User: The target is the FMN-binding split barrel domain-containing general stress protein, or possibly one domain of it.

Target sequence: MTNTEGVSKVAELMSEAGLCMFTTVGRDGHLISRPMALQEAEFDGDLWFFAAQDSRKVRDIAADPTVNVSFQSGQGWVSLSGTAAVVENKAKAEELWNSRAAAWFEKNPDSREVALIHVAAEGAEYWSTPGSKVSTLLAYAKAKVTHERPKLGENDVVELELPNTSTS

Starting minibinder: MIPGRVRFNSRRDKLYEQIIHPDGSVTMSVFRREPGSDDYVAIHSKTFDKFDDPFEEFDKLVQ

Predicted structure:
């Protein structure tokens, strides 16, 4: 819950939640994308979105959970692959949407108009502009590791041994 | 642009990263999720001069 108070949370969302494109597999196998806003600022392998319960994207992920989520900012680009599901978790929705989410889920007919979508990330590719802070979801994970630097000092990092290094 | 790639393992407790730098060198890293936390710490990281096919080398690492 730390630092999830209203003002701080809004500032994080404004600074990090640029528009992303959320891509689903449609009924005839075509890929379909639409803008969506990422609801949680911290990257831990899970992404969260709100959507209308009766939307095309909700029907698509129920039939085929394969998704792609792409982000663009002034600092770079991200293409993230994963699997999505609609979850019914009032506590998580309240955590992400503070008083607005709580009001929606407590309204009798209106609580069924909003779906909480969870994406379990499986991998991503990203491209960052030179000289900028990396603003991808993965860059956030890397920044967290750097923040705990005593574990990641030069003495805490070992070389990878690759089975088949180099050129052929 | 500085390209990077990331994969999670199936248990989602490890994260593999490859960064191709502008001079052609390649950094490959493995991170482990801290127990009871959302934070990852690097457990391996090394920078190599360059590869003919960096994406193939990354796929080998992730296996």
């Amino acid at each position: 819950m730390t630092n999830t108070e209203g003002v701080s949370k809004v500032a994080e969302l404004m600074s990090e939640a640029g528009l992303c494109m959320f891509t689903t597999v449609g009924r005839d196998g075509h890929l379909i994308s639409r803008p969506m806003a990422l609801q949680e600022a911290e990257f831990d392998g899970d992404l969260w979105f709100f959507a209308a319960q009766d939307s095309r994207k909700v029907r698509d992920i129920a039939a085929d959970p394969t998704v792609n989520v792409s982000f663009q900012s002034g600092q770079g680009w991200v293409s993230l692959s994963g699997t999505a599901a609609v979850v019914e978790n009032k506590a998580k929705a309240e955590e992400l949407w503070n008083s607005r989410a709580a009001a929606w889920f407590e309204k009798n007919p209106d609580s069924r108009e909003v779906a909480l979508i969870h994406v379990a990330a499986e991998g991503a590719e990203y491209w960052s502009t030179p000289g900028s802070k990396v603003s991808t979801l993965l860059a956030y994970a890397k920044a967290k590791v750097t923040h705990e630097r005593p574990k990641l000092g030069e003495n805490d990092v070992v070389e990878l041994e690759l089975p088949n290094t180099s050129t052929s | 642009m500085i390209p990077g790639r990331v994969r999670f393992n199936s248990r989602r407790d490890k994260l593999y990263e490859q960064i191709i730098h502008p001079d052609g060198s390649v950094t490959m890293s493995v991170f482990r999720r801290e127990p009871g936390s959302d934070d990852y710490v690097a457990i391996h990281s090394k920078t190599f001069d360059k590869f003919d096919d960096p994406f193939e080398e990354f796929d080998k690492l992730v296996q």

Where is the site?

Advisor: It takes in the target's strand from A120 to S128, the N-terminal helix, the loop around D44 and the helix containing L138. All structures and outcomes here are computed predictions, untested by experiment. The starting binder has no reliable pose.

User: What does F51V, in a binder loop, do?

Advisor: It performs about the same as the start in silico and is dropped. The smaller valine makes no lasting target contact.

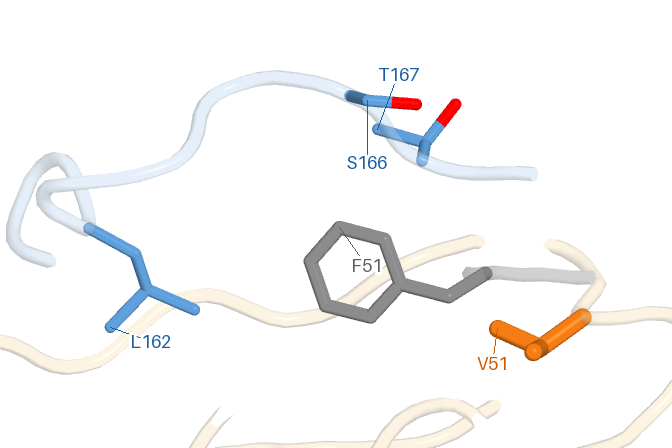
F51V near target L162, S166 and T167, with old side chains gray, new ones orange and target residues blue. Dashes in these pictures mark polar contacts in a single prediction; some don't hold up in repeat predictions, and the text doesn't count them.

User: And R12K in a loop, with M28F in the third strand?

Advisor: The pair underperforms the start in silico. Neither design has a dependable pose, so contacts offer no explanation.

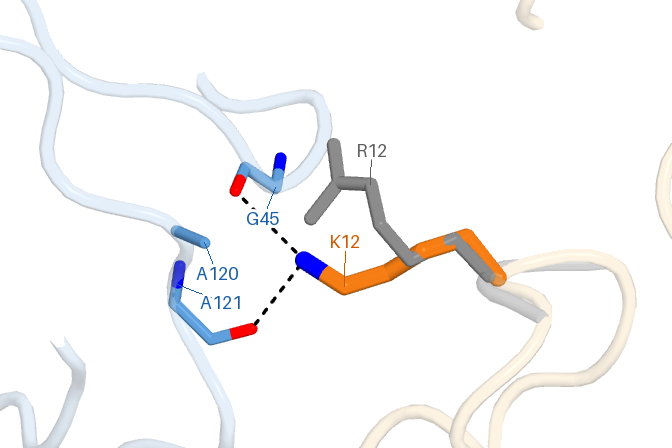
R12K beside target G45, A120 and A121.

User: What about the loop mutations D38K and V41P?

Advisor: Together they outperform the start in silico and become the best design so far. A pose emerges, though neither new residue steadily touches the target. Lysine might suit the acidic surroundings and proline might stiffen the loop, but their effects cannot be separated.

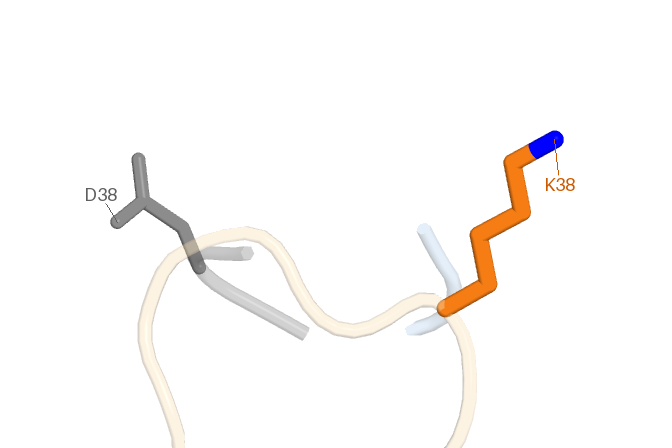
D38K, with no target residue close enough to draw.

User: How does V6L in the first strand fare with K60R in the helix?

Advisor: This trial underperforms the best design so far in silico. Binder V6 packs against target G6 and A124 and pairs backbones with A124, while binder K60 has no steady contact. The variant's pose is uncertain, and either mutation could be responsible.

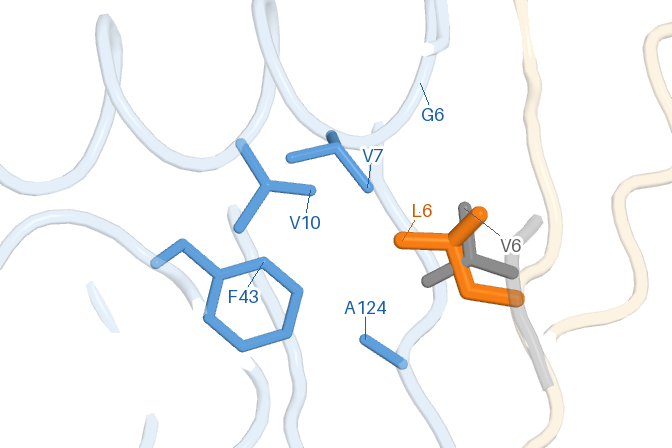
V6L among target G6, V7, V10, F43 and A124.

User: What happens with I2L and E17L, in the first and second strands?

Advisor: They underperform in silico by a wide margin, leaving no trustworthy pose. Binder I2 pairs backbones with target S128 and touches P130. Binder E17 hydrogen-bonds to target T4 and the backbone of G6 and V7, which a leucine side chain cannot do. That may be the cost, though I2L could contribute.

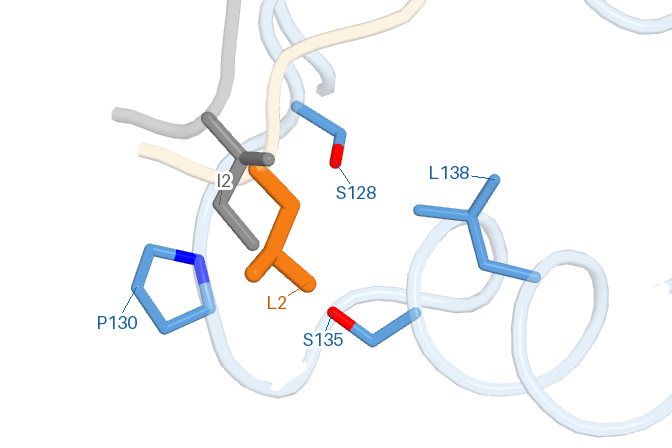
I2L near target S128, P130, S135 and L138.

User: And E17Y, with D23S in a loop?

Advisor: In silico, this pair also underperforms badly, with no reliable pose. Binder D23 has no steady contact to lose, so suspicion falls on E17Y. A bulky, neutral ring probably cannot replace the carboxylate at the start of the target's helix.

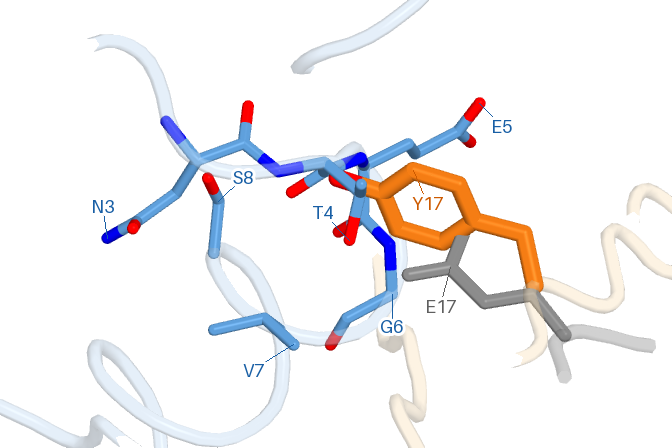
E17Y beside target N3 through S8.

User: What about R12T with E17T?

Advisor: The variant heavily underperforms in silico, and its pose is unresolved. Binder R12 forms a salt bridge with target D46 and hydrogen-bonds to the backbone of G45 and A121. Threonine is short and uncharged, so it probably replaces neither that arginine nor binder E17.

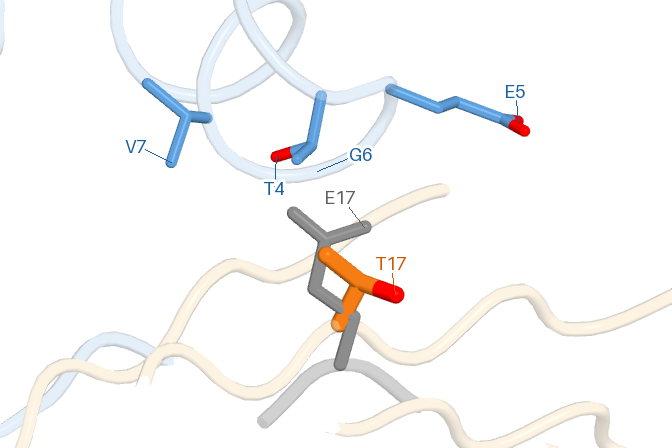
E17T beside target T4, E5, G6 and V7.

User: How do P3Y, H21W and H44K do, in the first, second and fourth strands?

Advisor: The trio outperforms the best design so far in silico and takes its place. Where proline only grazes target Y126 and W127, binder Y3 packs against E125 and W127 and hydrogen-bonds to E125. Where histidine brushes target L138, binder W21 covers L138, A139 and K142. Binder position 44 has no steady contact either way.

The pose shifts, with binder I2 trading target P130 for S135, binder E17 bonding to target Y126, and binder S25 to target K142. The larger aromatic surfaces plausibly help, but no mutation is isolated.

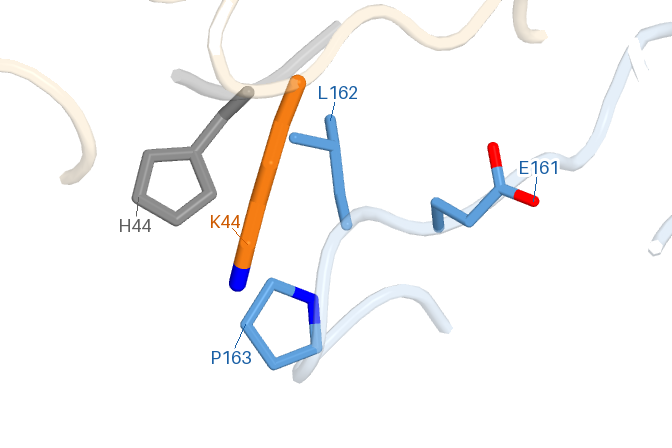
H44K near target E161, L162 and P163.

User: What of L15E in the second strand, with Y40Q in a loop?

Advisor: They underperform sharply in silico, with no convincing pose. Binder L15 rests on target V7, and binder Y40 on target D44. Putting a charge beside valine and removing a ring may both undermine that packing.

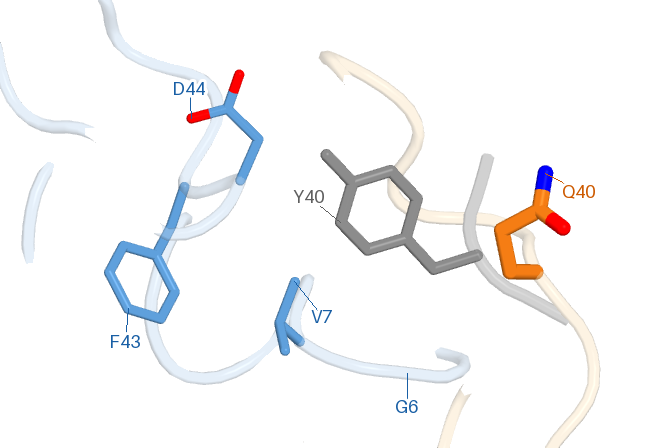
Y40Q near target G6, V7, F43 and D44.

User: And I19S with F48W, in the second and fourth strands?

Advisor: This combination underperforms in silico. Binder I19 lightly touches target K9, Y126 and L138, whereas serine hydrogen-bonds to Y126. Neither ring at binder position 48 makes steady contact. The shifted pose also adds a salt bridge from binder R33 to target D46, so the contacts do not explain the decline.

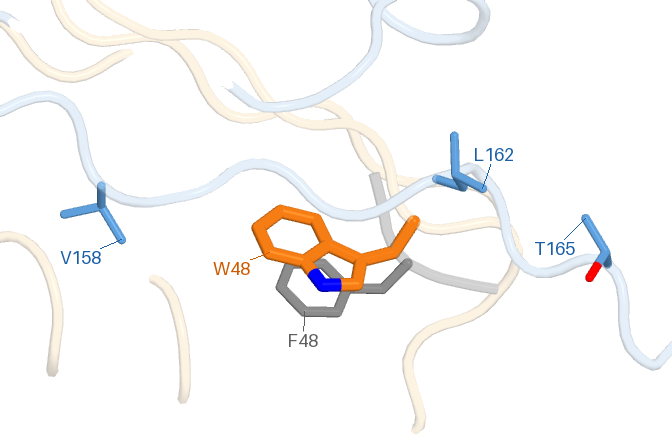
F48W near target V158, L162 and T165.

User: What do K46R and F48M do in the fourth strand?

Advisor: They roughly match the best design so far in silico and are not kept. Binder K46 only skims target R149, L160 and E161, and F48 has no steady contact. Neither replacement engages the target, so little seems to change.

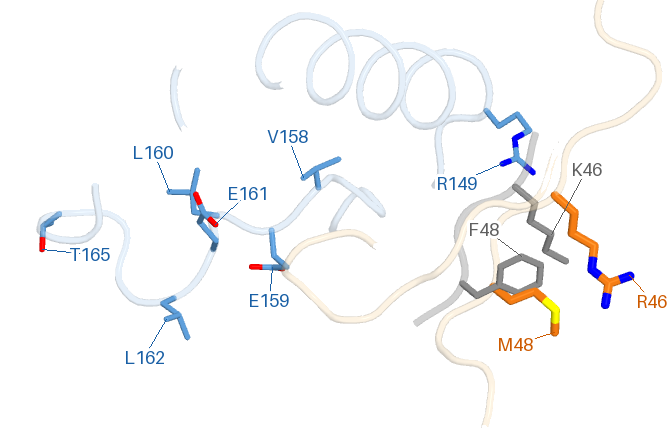
K46R and F48M near target R149, V158 through L162, and T165.

User: How about G4L in the first strand, with K44M?

Advisor: In silico, the pair underperforms. Binder L4 keeps glycine's backbone bond to target Y126 and adds packing on G6, V10 and Y126, while binder M44 newly reaches target L160. But the pose moves, and binder M1 loses target W77 as binder E17 loses its bond to target Y126. Leucine may crowd the interface, though methionine's part is unknown.

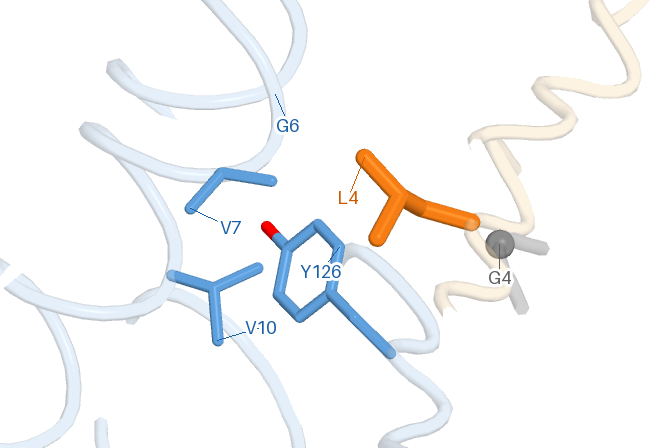
G4L among target G6, V7, V10 and Y126.

User: What does V6L do alone?

Advisor: It outperforms in silico and becomes the best design so far. Leucine keeps valine's packing on target V10 and A124 and the backbone bond to A124, and extends to Y126, apparently filling this hydrophobic patch better. As the pose adjusts, binder R33, Y40 and D49 gain polar contacts with target D46, D44 and R149, respectively. The earlier V6L result may reflect K60R or the different background.

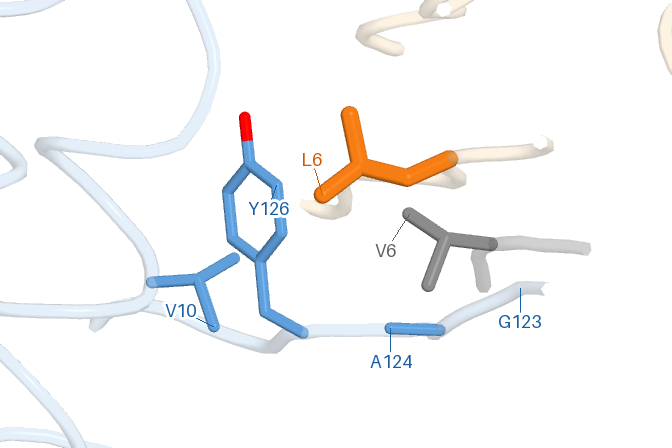
V6L among target V10, G123, A124 and Y126.

User: And G4L with Y40K?

Advisor: This variant underperforms greatly in silico and has no dependable pose. Binder G4 pairs with target Y126, while binder Y40 packs on target V7 and hydrogen-bonds to the backbone of D44. Crowding at position 4 and losing the ring at 40 are both plausible causes.

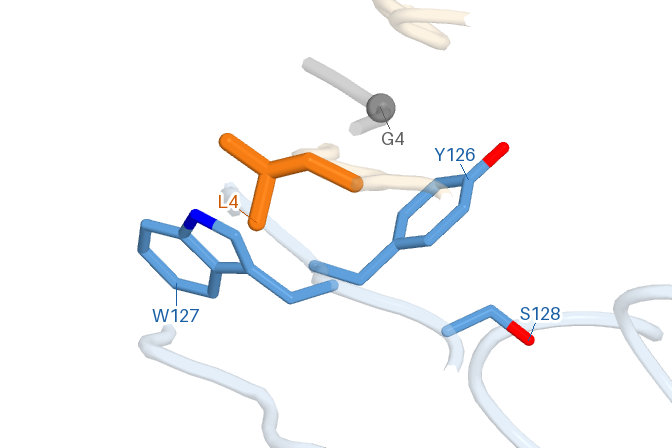
G4L beside target Y126, W127 and S128.

User: What about L15I, with R33L in a loop?

Advisor: The result is about level in silico, so neither is kept. Binder I15 packs on target V7, which leucine only grazes in this pose. Binder L33 rests on target D44, giving up arginine's backbone bond there and its salt bridge with D46. The shift also costs the contacts gained by binder L6, Y40 and D49, so gains and losses may cancel.

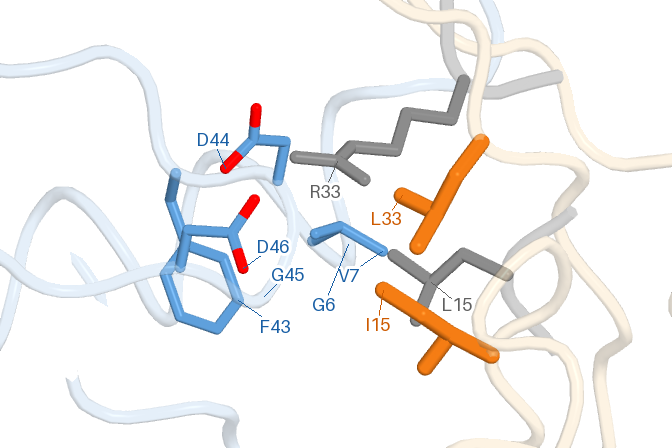
R33L and L15I near target G6, V7 and F43 through D46.

User: How does the loop mutation A42V fare?

Advisor: It underperforms the best design so far in silico. Alanine brushes target E5, while valine brushes target M1 and T2. Binder F8 and R12 both lose contact with target G45, and R12 also leaves A120. The branched side chain seems to nudge the binder into a poorer position.

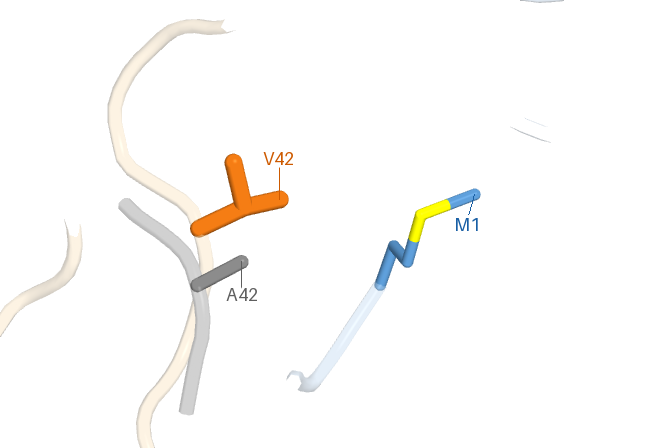
A42V beside target M1.

User: And D39K in a loop, with F48Y?

Advisor: These outperform the best design so far in silico and are kept. Binder K39 packs on target E5, whereas aspartate barely reaches N3. Binder Y48 packs on target L160, whereas phenylalanine skims N155 and D156. In the shifted pose, binder F31 gains target T4, binder Y40 bonds to target E5, binder R33 moves its salt bridge from target D46 to D44, and binder D49 loses target R149. Removing a negative charge near a glutamate may help, but the credit cannot be divided.

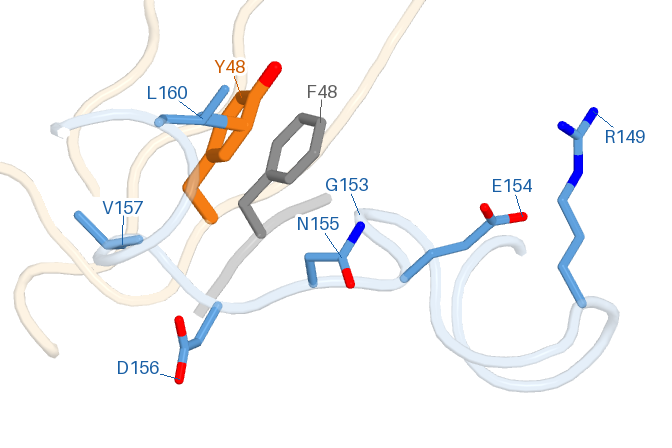
F48Y near target R149, G153 through V157, and L160.

User: Which design is best overall?

Advisor: The one just described, carrying P3Y, V6L, H21W, D38K, D39K, V41P, H44K and F48Y. It far outperforms the start in silico, with a confidently predicted interface.

Final sequence: MIYGRLRFNSRRDKLYEQIIWPDGSVTMSVFRREPGSKKYPAIKSKTYDKFDDPFEEFDKLVQ

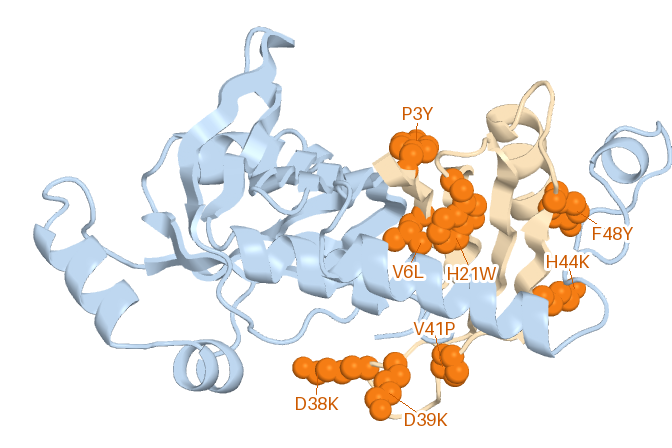
The final complex, with the target pale blue, the binder pale orange and side chains that differ from the start as orange spheres.

User: What does this target want from a binder?

Advisor: The predictions favor extending the target's sheet, with binder positions 2, 4, 6 and 8 pairing with target S128, Y126, A124 and E122. Leucine at binder position 6 suits target V10 and Y126, the only gain traced to a single mutation. Aromatics appear suitable at binder position 3 against target W127, 21 against L138, 40 against V7 and 48 against L160, as does a hydrophobic side chain at 15.

They also favor complementary charges: binder R12, R33 and K38 meet target D46, D44 and E40, while binder E17 and D23 meet target K9 and K142.

They disfavor valine at binder position 42 and, less certainly because those mutations come in pairs, enlarging G4 or replacing R12, E17 or Y40. Extra contacts alone do not ensure better predicted binding.